# Minibinder mutations against a Fido domain

The target is a Fido domain-containing protein from Bacilli.

Target sequence: MSIYYLTVEDISKMNAFQITNYSPEEQMGIKDLTALEMAVHQPSQNIFNQELYPAMEEKAAILMINIVKRHPFFNANKRTAIMAIDSFLQFNGYEVQFELEEGIQLVIDIATYETDDFENLKGHVSKVIKSKIIK

Starting binder sequence: SEYERLRRKFLKLKRKYLAQQAKVDRANAGDASDEERERLAARLAELREEVFDALMKYFIAGREEGLQ

Predicted complex (target, then binder):
């Protein structure tokens, strides 16, 4: 089965939805389009006809890390990241079984992680996601 | 409850979406005409929008139910 990758439009709708429902006083919208485009396109990257992120949990992890770290939206980046990986996995036939508190903790782990060891961060986030999804 | 209603609606639409995705994959792998491929893909996009809307509503309701 082919993989559906979220678009700029998809994630922007999630951001608008999060703001409308939880924090309507906050400014919604894209703050850094380049950062959002990087976040959207990185999960599907190939080098020498080999995927950089072949596992679905790795694709979700890199998507989440980029949204949390790069802050592509004015507000609700963390909430948008949680919804984005849930949506990505659901559209690709997975059941997502982590609770909101687990998603929040994963965001905290990403936000407080030292940036000089990206591979370790990606590995940690991927492992947590893998433990909470079923095909 | 409202959460359970939204969950059932989401799961029903998700099943429809995944079934349609399988049709698109088979058409792309087989001898389907360009016109048939376009029609199947257009229907997939329509279902995607329905699933997306249902998923966002279900996600919100889950936060309210699960945060207690």
């Amino acid at each position: 089965m082919s993989i559906y990758y979220l678009t700029v439009e998809d994630i922007s709708k999630m951001n608008a939805f999060q703001i409308t429902n939880y924090s309507p006083e906050e400014q919604m919208g894209i703050k850094d389009l380049t950062a959002l485009e990087m976040a959207v396109h990185q999960p599907s990257q190939n080098i020498f006809n080999q995927e950089l992120y072949p596992a679905m949990e790795e694709k979700a992890a890199i998507l989440m890390i980029n949204i949390v770290k790069r802050h592509p939206f004015f507000n609700a980046n963390k909430r948008t990241a949680i919804m984005a990986i849930d949506s990505f996995l659901q559209f690709n036939g997975y059941e997502v079984q982590f609770e909101l508190e687990e998603g929040i903790q994963l965001v905290i782990d990403i936000a407080t992680y030292e940036t000089d060891d990206f591979e370790n961060l990606k590995g940690h986030v991927s492992k947590v996601i893998k433990s909470k999804i079923i095909k | 409850s409202e959460y359970e209603r939204l969950r059932r609606k989401f799961l029903k639409l998700k099943r429809k979406y995944l079934a349609q995705q399988a049709k698109v994959d088979r058409a792309n792998a087989g001898d389907a005409s360009d016109e048939e491929r376009e029609r199947l893909a257009a229907r997939l996009a329509e279902l995607r929008e329905e699933v997306f809307d249902a998923l966002m509503k279900y996600f919100i309701a889950g936060r309210e139910e699960g945060l207690q």

All structures and binding outcomes here are computed predictions, not measurements.

## The patch around target Y4, K13 and F91

How does L18V change affinity for the target? It is predicted to lower it sharply. L18, in the binder's first helix, rests against target G93, whereas valine makes no lasting contact. Binder Q21 and D25 also lose their hydrogen bonds to the backbone of target S2. Valine is probably too short to reach this loop. The starting design remains the current lead.

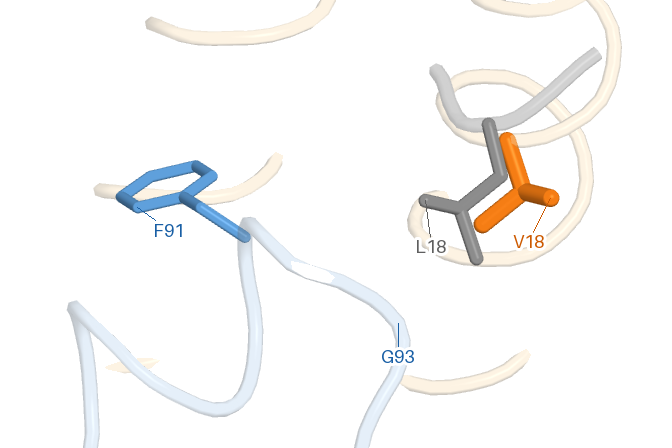
L18V near target F91 and G93, with the old side chain gray, the new one orange and target residues blue. The close-ups each come from a single predicted structure, whose polar contacts are dashed; the text counts only contacts that most of the models share.

In the model, does R48L tighten or loosen the complex? It loosens it greatly and is dropped. R48, in the binder's second helix, lies against target Y4 and F91. The leucine candidate cannot be placed reliably on the target, so its contacts offer no explanation.

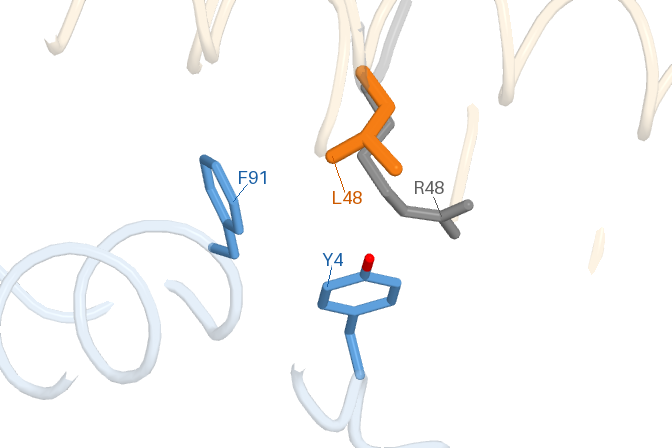
R48L beside target Y4 and F91.

Is it true that E49W would impair recognition of the target? Yes, severely, according to the prediction. Binder E49, in the second helix, forms a salt bridge with target K13, although it also sits near the like-charged target D10. Tryptophan only leans on K13, and binder F59 loses contact with target D86. The salt bridge may be worth more than relief from the repulsion, and glutamate stays.

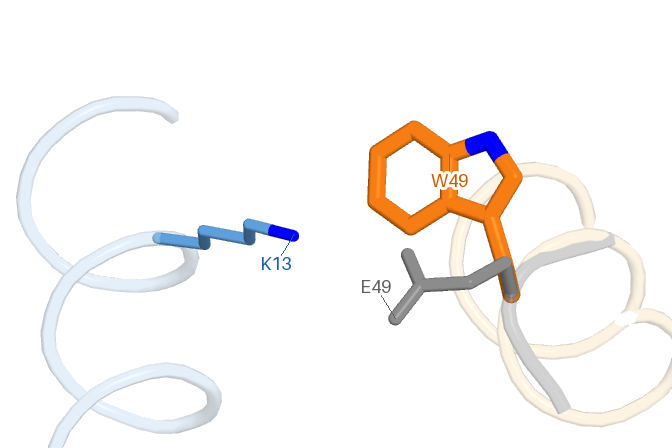
E49W next to target K13.

Is the R48F candidate better, worse or tied? It is predicted to be better and becomes the current lead. Phenylalanine keeps the contacts with target Y4 and F91 and adds target D10, although binder Q21 loses its hydrogen bond to the backbone of target S2. A flat ring plausibly suits these aromatic neighbours, offering a broad face that arginine partly supplies and leucine lacks.

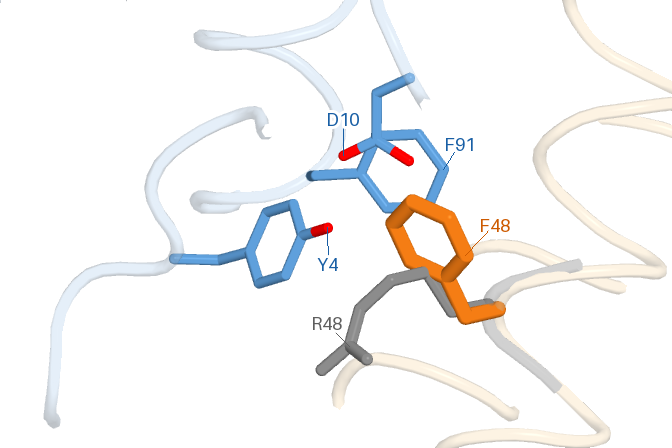
R48F among target Y4, D10 and F91.

What does F48Y do to affinity? It lowers predicted affinity, so phenylalanine stays. The added hydroxyl hydrogen-bonds to target Y4 and D10, and the ring still touches target Y4 and F91 but no longer packs against D10. Polar groups must shed water to pair up, which may explain why the new bonds bring no net gain.

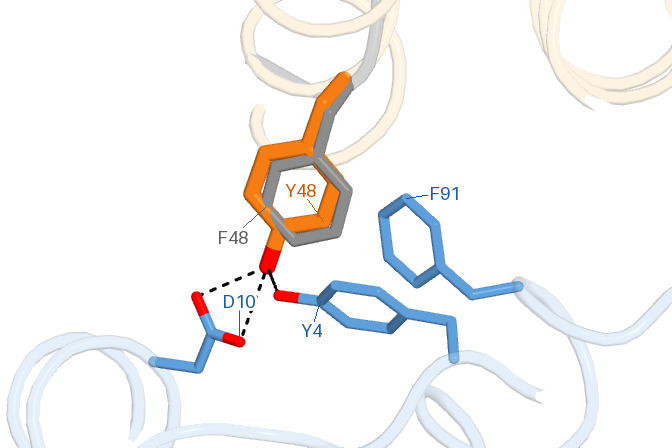
F48Y with target Y4, D10 and F91.

## The central face around target M14, M83 and Q90

Does M56L make the modelled complex tighter or looser? Much looser, so methionine is retained. From the second helix, binder M56 touches target M14, F17 and M83, while leucine reaches only F17 and M83. The longer, unbranched methionine probably follows this hydrophobic surface in a way that leucine cannot.

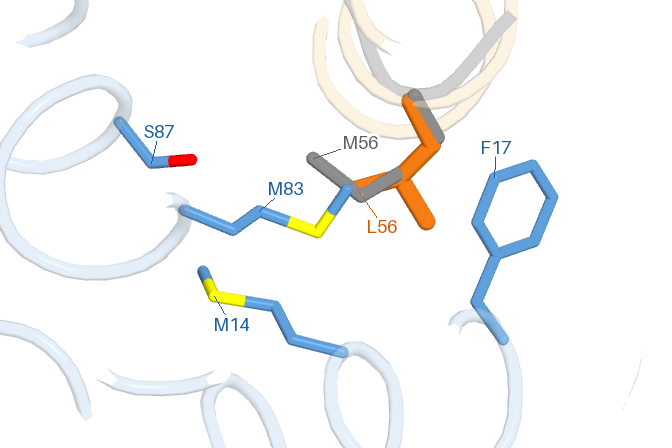
M56L amid target M14, F17, M83 and S87.

Would V51A impair recognition? No, predicted recognition improves, and the mutation joins R48F in the current lead. Alanine at this second-helix position touches target F91 as valine does, and binder L55 now reaches F91 too. The smaller side chain may give that ring room to settle against the helix.

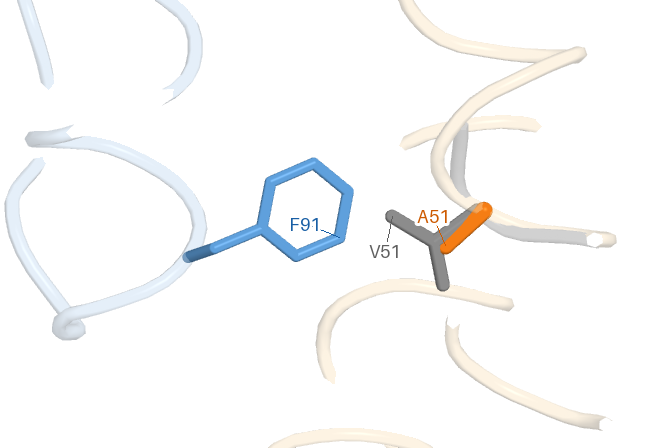
V51A beside target F91.

Does L55F rate as better, worse or a tie? It rates as better in the prediction and is carried forward. Binder L55, a helical turn from A51, contacts target S87, Q90 and F91. Phenylalanine keeps these and extends to target M83 and D86. Binder F10 also gains target F91, and binder M56 gains target K13. The ring appears to fill the space between the helices more completely.

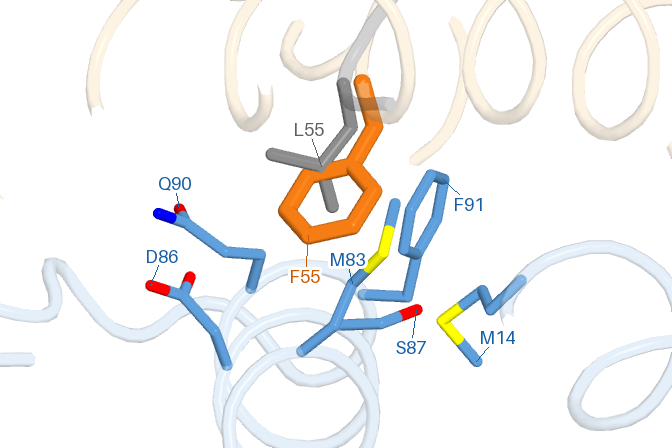
L55F facing target M83, D86, S87, Q90 and F91.

How does affinity respond to K14R? It is predicted to stay about the same, so lysine remains. Binder K14, in the first helix, hydrogen-bonds to target Q90 and the backbone of target Y94. Arginine bonds to the target backbone at Q90, G93 and Y94, but binder F55 loses contact with Q90. The gains and losses may cancel.

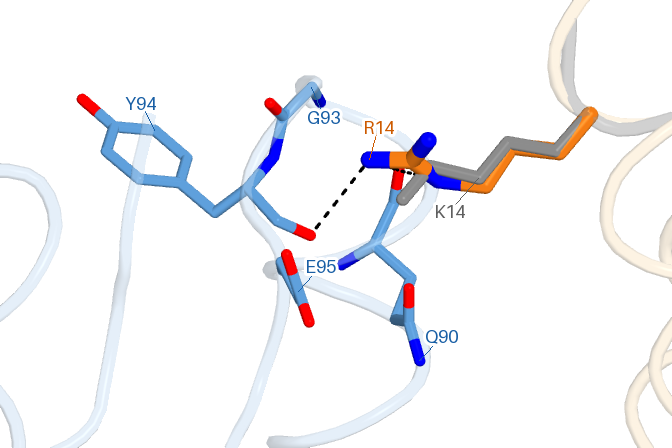
K14R near target Q90, G93, Y94 and E95.

Does F10W tighten or loosen the computed complex? Neither appreciably, and the current lead stands. Both rings reach from the first helix to target Q90 and F91, so the larger tryptophan finds no new partner. Binder F55 meanwhile loses contact with target Q90.

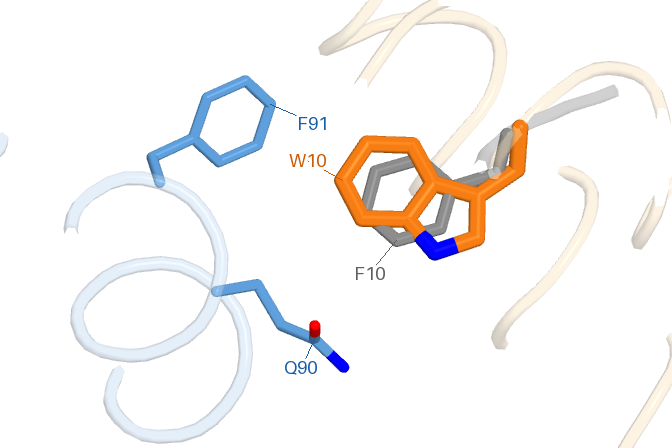
F10W alongside target Q90 and F91.

## The ends of the interface, near target Y22 and Y4

Is it true that R63L would impair recognition? No, predicted recognition holds steady. In the current lead, R63 lies against target Y22 and R79 from late in the second helix. Leucine touches target L100 instead, while binder I60 trades target N21 and Y22 for Q18. This end seems to accept either arrangement, and arginine stays.

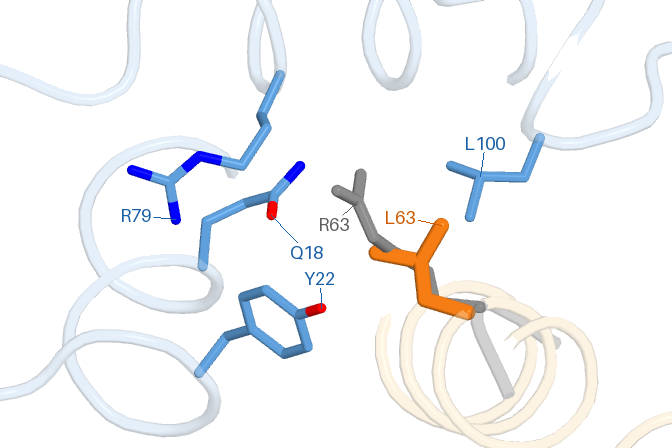
R63L with target Q18, Y22, R79 and L100.

With A51 and F55 now in place, is F48Y better, worse or tied? The prediction is a tie, so F48 remains. Tyrosine again hydrogen-bonds to target Y4 and D10, but this time it preserves packing against target D10 as well as Y4 and F91. That may be why the earlier penalty disappears. A mutation's effect can depend on its neighbours, though the hydroxyl helps in neither setting.

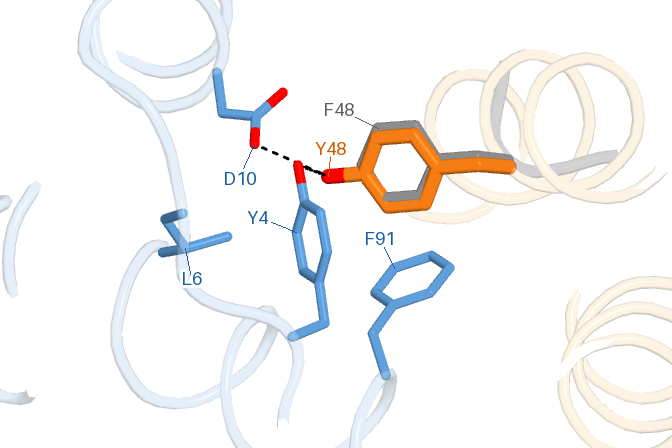
F48Y among target Y4, L6, D10 and F91.

How does Q21R change affinity? Predicted affinity hardly moves, and the mutation is set aside. Binder Q21, in the first helix, touches target M1. Arginine adds packing against target Y4 and hydrogen bonds to target N92 and the backbone of S2 and F91. The cost of immobilising and dehydrating a long, charged side chain may offset these additions.

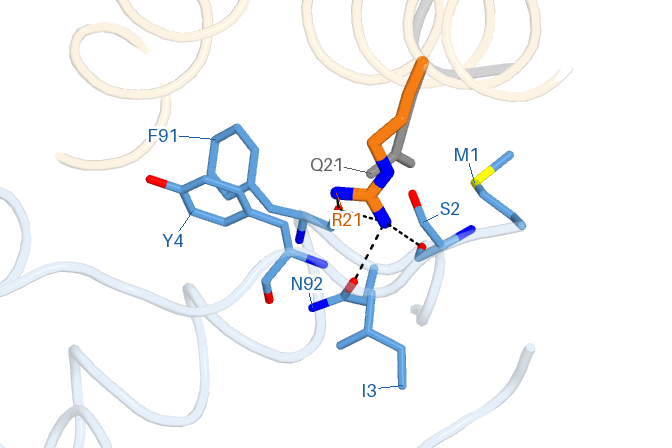
Q21R near target M1, S2, Y4, F91 and N92.

In the model, is the complex tighter or looser with Q68M? It is essentially unchanged, so glutamine stays. The binder's terminal residue only grazes target L100 and E101, and methionine finds no consistent partner. A hydrophobic side chain presumably offers little without a surface to settle on.

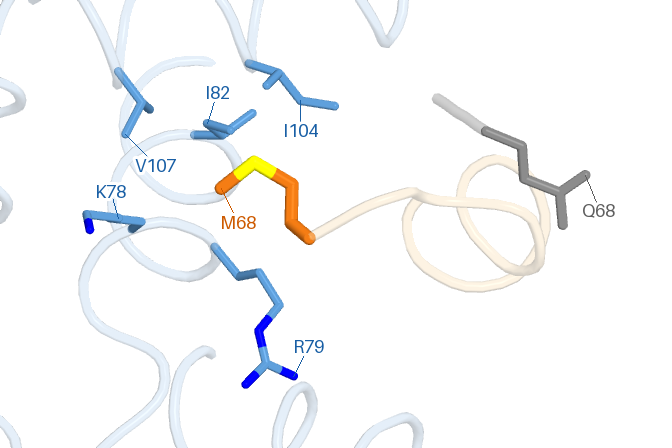
Q68M, with the old binder laid onto the new pose, shown with target K78, R79, I82, I104 and V107.

## Along the target helices bearing F17 and F91

Would F52L impair recognition of the target? No, it is predicted to stay about level, which leaves the current lead in place. Binder F52, in the second helix, spans target D10, K13, M14 and F91, while leucine keeps only F91. Elsewhere, binder K57 gains target F17 and binder I60 gains target M83, but other interactions lapse, including binder F10 against target F91. The contacts do not readily explain the tie.

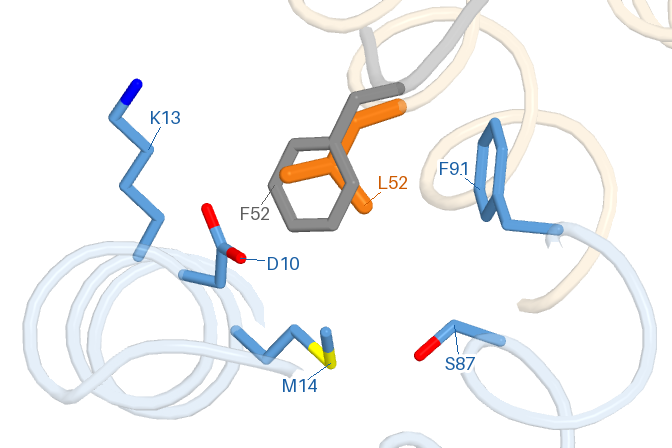
F52L amid target D10, K13, M14, S87 and F91.

Is F55H better, worse or a tie? It is a predicted tie, and phenylalanine is retained. Histidine keeps target D86, S87 and F91, gives up target M83 and Q90, and adds a hydrogen bond to D86. That bond may compensate for the lost packing. Both rings reach D86, which the original leucine does not.

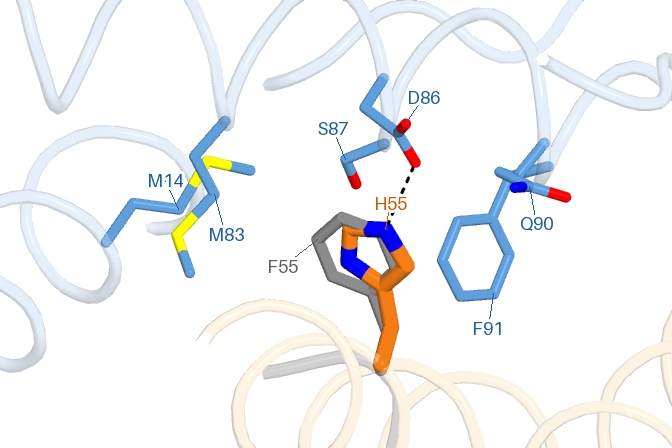
F55H facing target M83, D86, S87, Q90 and F91.

What effect does K14I have on affinity? Little is predicted, so lysine stays. Isoleucine gives up the hydrogen bonds to target Q90 and Y94 and rests against target F91. Binder F55 also loses target Q90, and the backbone of binder I60 loses its bond to target Y22. Together with K14R, this suggests that polar contacts at position 14 are replaceable.

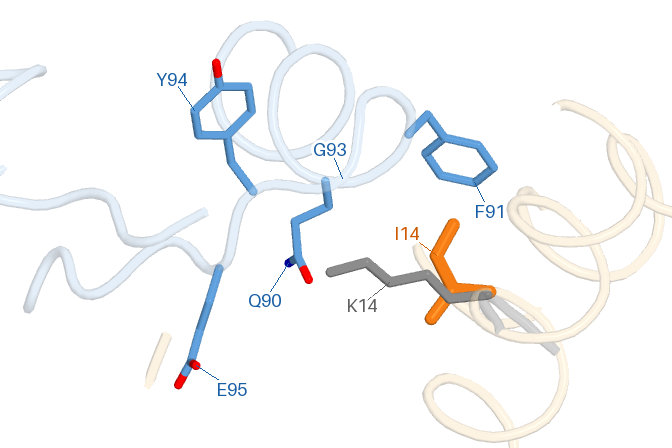
K14I near target Q90, F91, G93 and Y94.

Does I60M tighten or loosen the modelled complex? Neither to any clear degree, and it is not adopted. Binder I60, in the second helix, touches target F17, N21 and Y22, and its backbone hydrogen-bonds to Y22. Methionine loses that bond and exchanges target N21 for Q18. Either hydrophobic side chain seems adequate to cover F17 and Y22.

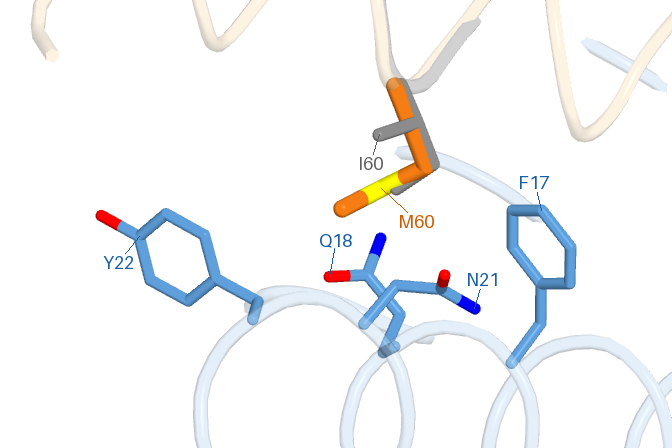
I60M beside target F17, Q18, N21 and Y22.

Is it true that K57V would impair recognition? No, predicted recognition is about the same, and lysine remains. Both side chains merely brush target F17 from the second helix, so removing the charge probably alters little at the interface.

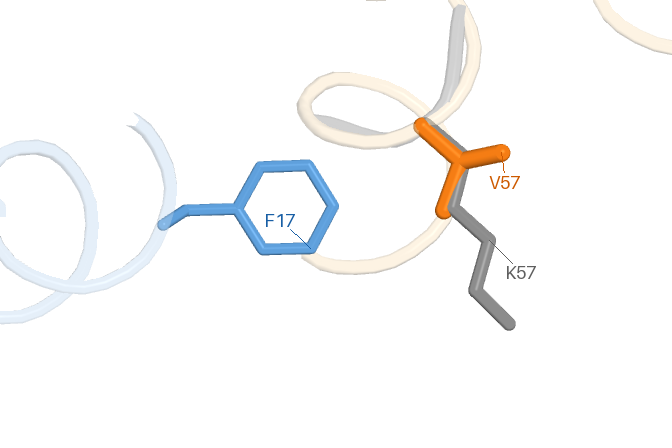
K57V next to target F17.

## The whole interface

The best design combines R48F, V51A and L55F, and is predicted to bind far better than the start.

Its sequence: SEYERLRRKFLKLKRKYLAQQAKVDRANAGDASDEERERLAARLAELFEEAFDAFMKYFIAGREEGLQ

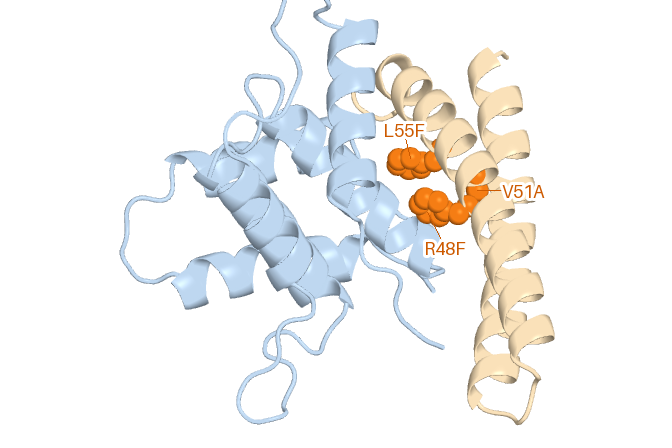
The final complex, with the target pale blue, the binder pale orange and side chains that differ from the start as orange spheres.

The predictions favor a largely hydrophobic binder face that surrounds target F91 and extends across target M14, F17 and M83. On the binder, they favor phenylalanine at 48, a small alanine at 51 and a ring at 55, either phenylalanine or histidine, that reaches target D86. They also favor keeping binder M56 against target M14, binder L18 against target G93 and binder E49 paired with target K13.

Binder positions 10, 14, 21, 52, 57, 60, 63 and 68 tolerate the individual replacements tried, and extra hydrogen bonds at 14, 21 or 48 bring no predicted gain. The changes to avoid, according to the predictions, are shortening binder L18 to valine, exchanging E49 for tryptophan, and placing leucine at 48 or 56, where shape and reach appear to matter more than hydrophobicity alone.